# Designing a minibinder against an HNH endonuclease

The target is an HNH endonuclease, or possibly one domain of it: MPIRPENRDRYPDNWPDISQHIRFDRAAGRCECVGECGRGTHPGRCPNFHDGEAYGTGSKVVLTTAHLNHQPEDCHPENLRAMCQGCHNAYDAAHRRQTRAETRRRAAENAGQLELPAA

The starting design is a 94-residue minibinder: MSKEELEKAAEKVMKLDLEEALELFKSVIEKMVKELEEYGLDQEARNFEAAAKIHYRINKSRLKKGELTKEQIVNQMEQYFDIYKEIIENAKKQ

Predicted starting complex, target first:
């Protein structure tokens, strides 16, 4: 997963080494999501392997390293999870939705407007 | 592959030089891949092999840098064995 430009300086210089360690040394190339993603596609640990075929879709799996608390600066191993793109995207999407809703609520309060409808 | 076979392979890793130990790792993985195929678990075997090949390449790089240990190889064999067992057990429940 490419690092978003606004977050690039929040990652340590050795992030590629940290990510490789998490994805391969700890995770053995297998997604470590045990339901944090909220997708409901796996009853226990996600079965997807890096460079393999995703179960269900057949798409190529790319493991990434997710920060559970969404803070790139916090690279303690307990805060890191090897996640396939599907699990990682879903895990981050819930956080982004909460952040955007808070931003819209703050803007509506400042402007005297009600919260905008969902798309 | 049985747990006993894995334990014997781990003992052998500890007696081999690092390059030989890494090649034994590769052969243990290949045996598990073959057995998954024999169970008819072809997608699982391909996925298992893909991840293990990347791990092997990482270990070859570590060997060149003097950063690979036999304990790492044994731990990795045990990780892949546990995954292999899980794949087979899940297939029996299907």

The site on the target includes helical residues Q20, F24, D25 and R26, loop residues A28, G29, R30, F49 and H50, and strand residues D51, G52 and E53, with Y55 nearby. The binder meets it with helices 3 and 4.

All structures and binding outcomes here come from computation, and none has been measured. Each step mutates the incumbent, the best design so far, and is compared with it.

## Step 1: E44R and E86G

In complex with the target, the E44R/E86G variant is predicted to have far lower affinity. In the incumbent, binder E44 lies against target Y55, and binder E86 forms a salt bridge with target R30. The variant has no reliable bound pose. Glycine cannot make that bridge and tends to destabilize helices, but the charge reversal at 44 may also contribute. The incumbent stays.

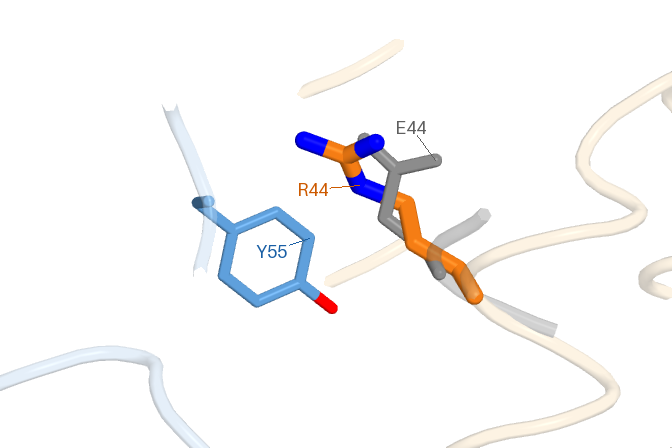
E44R beside target Y55, with the old side chain gray, the new one orange and target residues blue. These views use one predicted model apiece and draw its polar contacts as dashes; the text counts only contacts that most of the models share.

## Step 2: I83W

Once I83W is made, the modelled interaction is severely undermined. Binder I83, on helix 4, packs against target F49, and with tryptophan no convincing complex emerges. This lone mutation suggests that the spot suits a compact hydrophobic side chain and has little room for an indole. It is discarded.

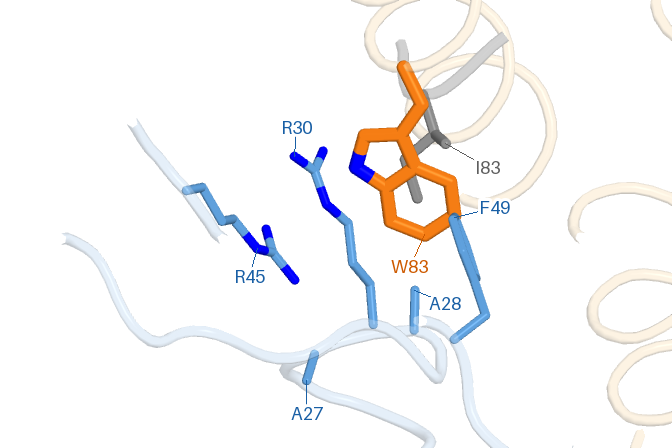
I83W among target A27, A28, R30, R45 and F49.

## Step 3: R62K and Y80E

R62K with Y80E probably gives a much worse binder, according to the prediction. Binder R62 pairs with target D25, while binder Y80 rests on target A28 and hydrogen-bonds to its backbone. The variant cannot be placed with confidence. Lysine keeps the charge, whereas glutamate replaces a ring with an acid and seems the harsher change. Neither is kept.

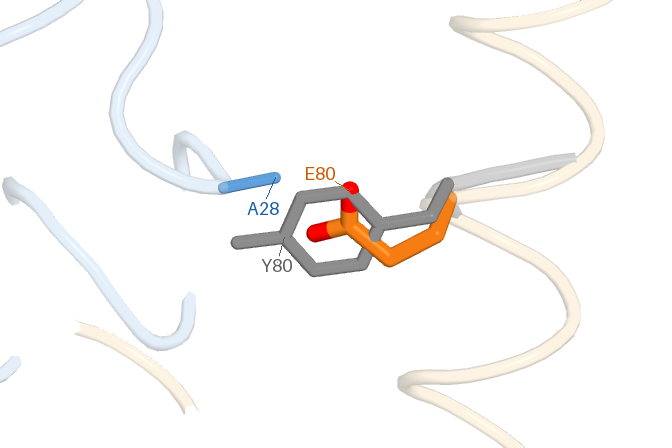
Y80E near target A28, with the variant laid onto the earlier pose.

## Step 4: Y80P and E86M

For the Y80P/E86M variant, computed binding is far worse. The ring over target A28 and the acid facing target R30 are both removed, and the binding mode becomes uncertain. Proline may also distort binder helix 4, since it lacks a backbone NH. The incumbent stands.

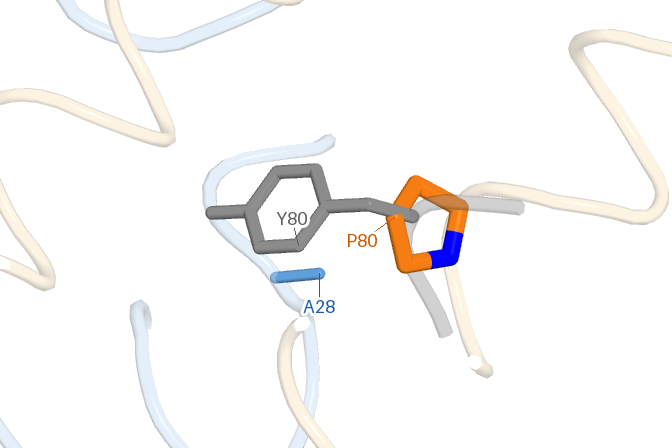
Y80P near target A28, with the variant superimposed on the earlier pose.

## Step 5: Y80F and E86D

Under Y80F and E86D, predicted binding is essentially unaffected. Binder D86 keeps the salt bridge to target R30, so a shorter acid can reach. Binder F80 loses the hydrogen bond and only grazes target A28. Meanwhile binder H55 gains packing on target F24 and A28 and a hydrogen bond to the F24 backbone, which may compensate. With no clear gain, the incumbent remains.

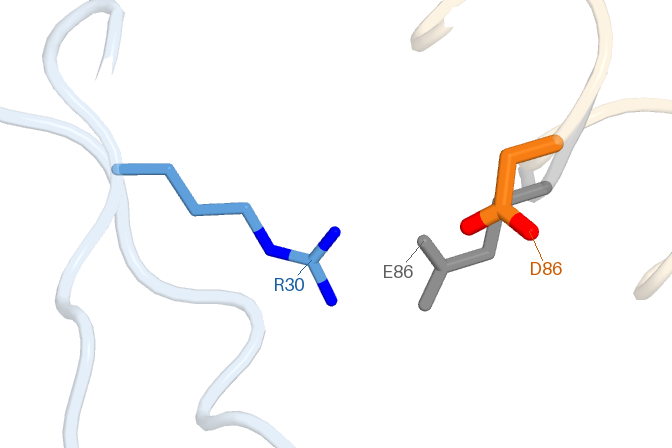
E86D beside target R30.

## Step 6: E44I and R62N

Together, E44I and R62N are expected to reduce affinity sharply. Binder E44 had touched target Y55, and binder R62 had paired with target D25. No trustworthy pose remains. Short, neutral asparagine cannot form the salt bridge, though its effect cannot be separated from the isoleucine's. Both are dropped.

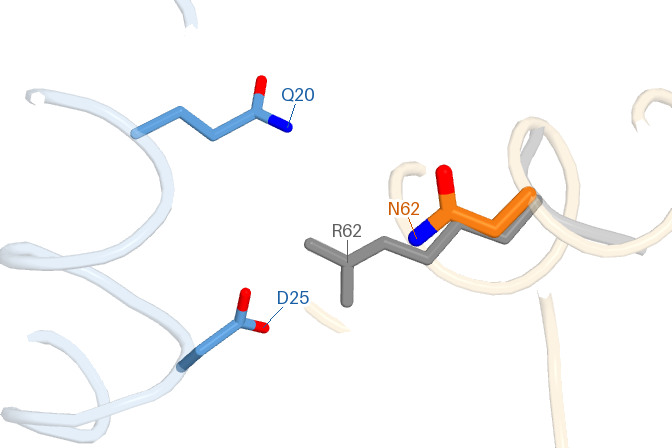
R62N near target Q20 and D25, with the variant laid onto the earlier pose.

## Step 7: I58E

With I58E in place, the predicted interaction is greatly weakened. Binder I58, on helix 3, packs against target Q20 and F24, and the variant finds no dependable pose. A carboxylate is costly to bury against a phenyl ring and may also be repelled by target D25. Isoleucine stays.

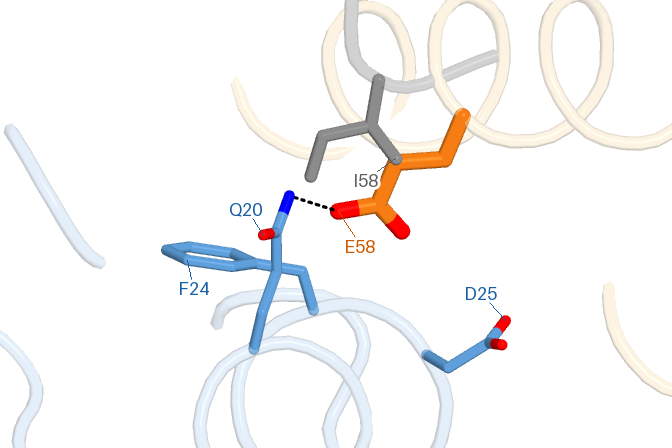
I58E near target Q20, F24 and D25.

## Step 8: A51H and I58L

The prediction marks A51H with I58L as probably a far worse binder. Binder A51 sits against target G29 and F49, and binder I58 against target Q20 and F24. The new complex is poorly defined. Histidine plausibly crowds a space that fits a methyl group, although leucine's different branching could matter too. The pair is set aside.

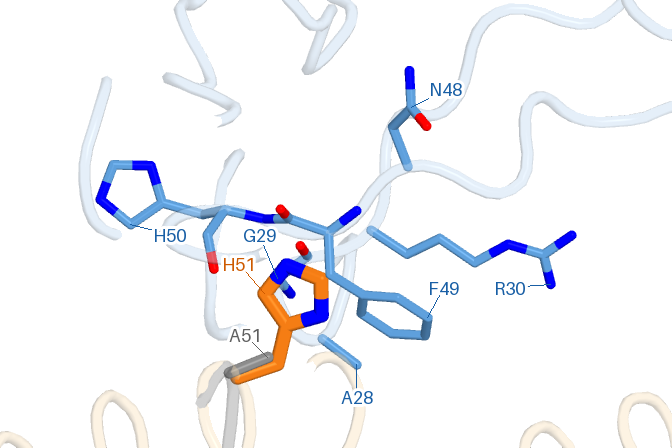
A51H among target A28, G29, R30, N48, F49 and H50, with the variant overlaid on the earlier pose.

## Step 9: N47A and I58K

The N47A/I58K variant is modelled to bind far worse. Binder N47 packs on target F49 and G52 and hydrogen-bonds to target Y55 and the E53 backbone. Alanine has no amide to offer, and lysine at 58 brings a charge toward target F24. Either could explain why no credible pose is found. The incumbent is unchanged.

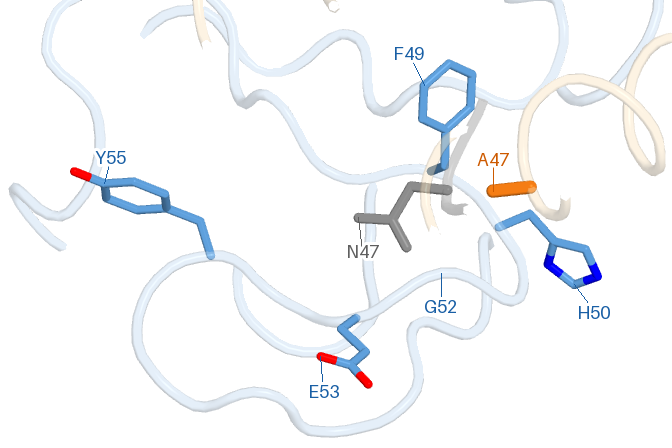
N47A near target F49, H50, G52, E53 and Y55.

## Step 10: Q43D and R46K

Under Q43D and R46K, predicted binding is much worse. Binder Q43 hydrogen-bonds to the backbone of target E53 and touches target Y55, while binder R46 forms a salt bridge with E53. The variant docks unreliably. Aspartate may be repelled by E53, and lysine has less reach than arginine. Neither carries forward.

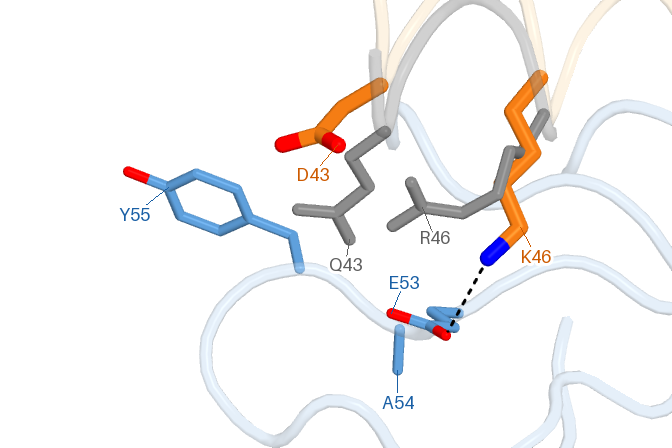
Q43D and R46K near target E53, A54 and Y55.

## Step 11: H55T

In the modelled complex, H55T is an affinity-enhancing change. Binder H55 only brushes target F24 and D25, whereas threonine hydrogen-bonds to the F24 backbone.

Other contacts shift too. Binder Q76 gains a hydrogen bond to target D25, binder I83 packs on target R30, and binder I87 reaches target F49. Binder Q43, R46 and N47 lose contacts with target Y55, E53 and G52, respectively. The smaller side chain may let helix 4 settle closer. This variant becomes the incumbent.

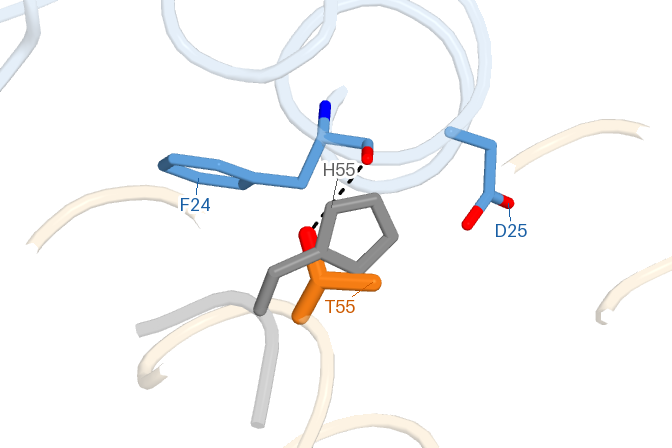
H55T beside target F24 and D25.

## Step 12: N47L and T55Y

Once N47L and T55Y are made, the computed interaction is badly undermined. Binder N47 had packed on target F49, and binder T55 had bonded to the backbone of target F24. The variant's pose is unresolved. Tyrosine may be too bulky there, and leucine gives up a polar group. The incumbent keeps N47 and T55.

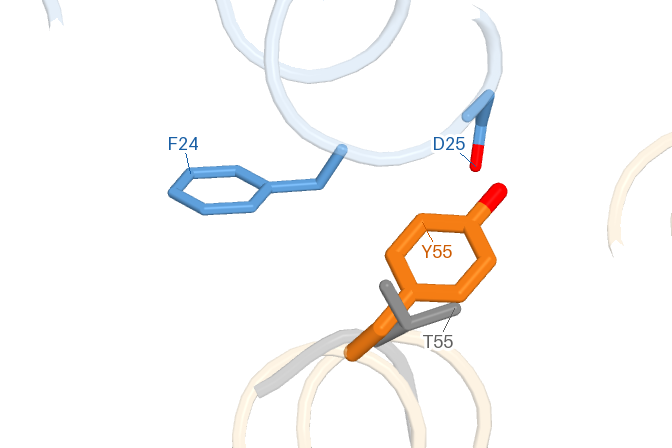
T55Y near target F24 and D25, with the variant laid onto the earlier pose.

## Step 13: I54M and I58H

I54M with I58H is predicted to make a much poorer binder. Both binder isoleucines pack on target F24, with I58 also touching target Q20, and no secure pose survives their replacement. A polar imidazole may fit poorly against F24, but methionine's share is unknown. Both mutations are rejected.

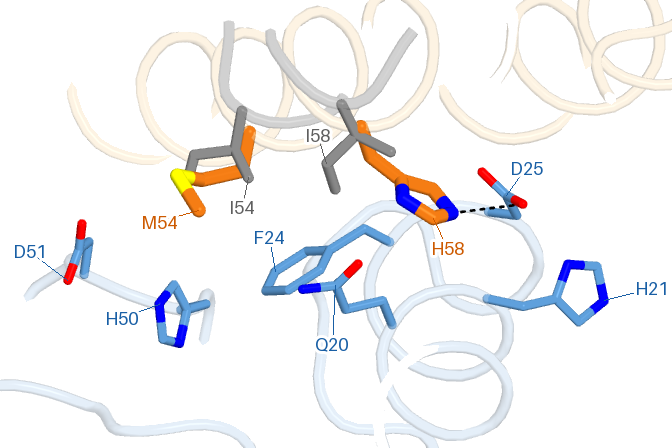
I58H and I54M near target Q20, H21, F24, D25, H50 and D51.

## Step 14: Q76V and Q79K

For the Q76V/Q79K variant, predicted binding is better. Binder position 76 trades its hydrogen bond with target D25 for packing against it. Binder Q79 had packed on target R26, while K79 only skims target D25, R26 and A28. Binder Y80 regains its hydrogen bond to the A28 backbone. That bond, or lysine's charge near D25, may help, but the contacts do not settle the cause. Both mutations join the incumbent.

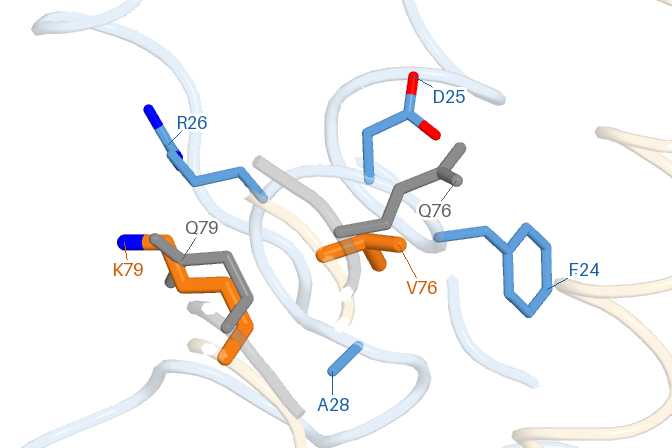
Q79K and Q76V near target F24, D25, R26 and A28.

## Step 15: D42N

Under D42N, computed binding is about the same. Binder position 42, on helix 3, has no lasting contact with the target before or after, which probably explains why its charge matters little. The incumbent retains D42.

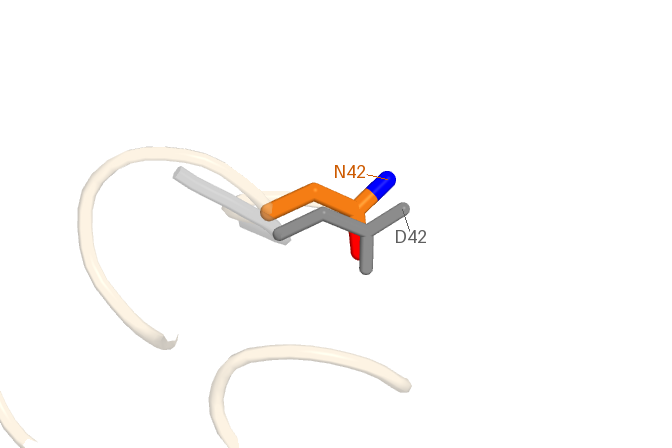
D42N, with no target residue close enough to draw.

## Step 16: N47P and I83K

The N47P/I83K pair is predicted to reduce affinity steeply. Binder N47 and I83 both pack on target F49, and I83 also touches target R30. The variant yields no believable complex. Proline may disrupt helix 3, while lysine puts a positive charge beside R30. Neither is adopted.

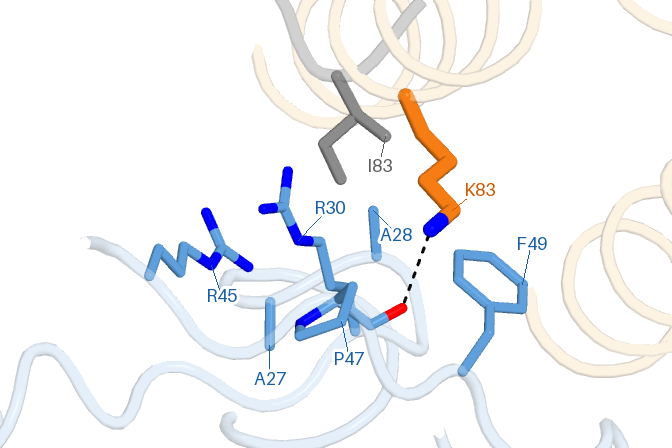
I83K among target A27, A28, R30, R45, P47 and F49.

## Step 17: I54A and N59Y

Once I54A and N59Y are made, the modelled interaction is strengthened. Binder I54 had packed on target F24 and H50, which alanine scarcely reaches. Binder N59 had no persistent contact, but Y59 packs on target D25 and hydrogen-bonds to it. Binder A50 now touches target D51, binder R57 forms a salt bridge with D51, and binder R62 hydrogen-bonds to target Q20. Alanine may make room while tyrosine adds reach, though neither is tested alone. Both are carried forward.

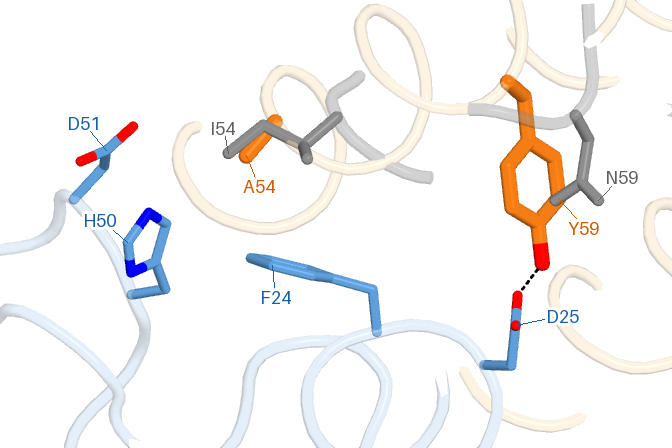
I54A and N59Y near target F24, D25, H50 and D51.

## The resulting design

The best design carries I54A, H55T, N59Y, Q76V and Q79K: MSKEELEKAAEKVMKLDLEEALELFKSVIEKMVKELEEYGLDQEARNFEAAAKATYRIYKSRLKKGELTKEQIVNVMEKYFDIYKEIIENAKKQ

It is predicted to bind far better than the start, with a confidently modelled interface.

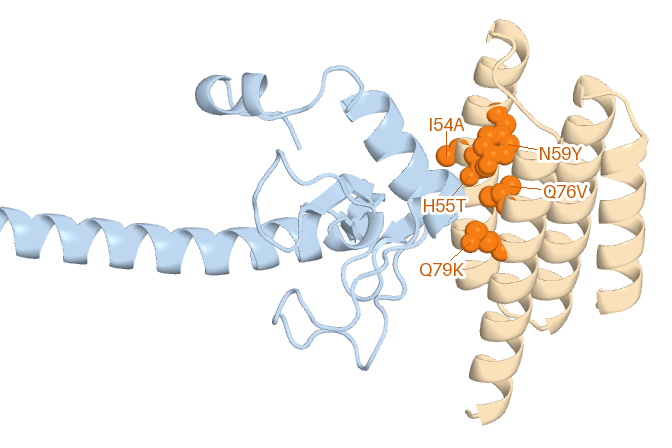
The whole final complex, with the target pale blue, the binder pale orange and side chains that differ from the start as orange spheres.

## What this target wants

The predictions favor compact hydrophobic side chains against the target's aromatic rings: binder I58 on target F24, and binder A51 and I83 on target F49. The clearest things to avoid are an acid at 58 and a large ring at 83, each tested alone. Binder positions 54 and 55 appear to suit small residues, with threonine preferred to histidine at 55, although its backbone hydrogen bond is not evident in the final model.

Around this core, the favored design matches charges. Binder R46, R57 and R62 pair with target E53, D51 and D25, respectively, and an acid at binder 86 meets target R30. Binder N47 hydrogen-bonds to the target E53 backbone. Binder Y59 and Y80 combine packing with hydrogen bonds at target D25 and A28, and binder V76 and K79 pack along that same stretch.

The predictions also argue against proline in the contact helices, bulk at binder 51 or 55, and losing binder N47, R62 or the acid at 86. These warnings rest on paired mutations, so they are less certain.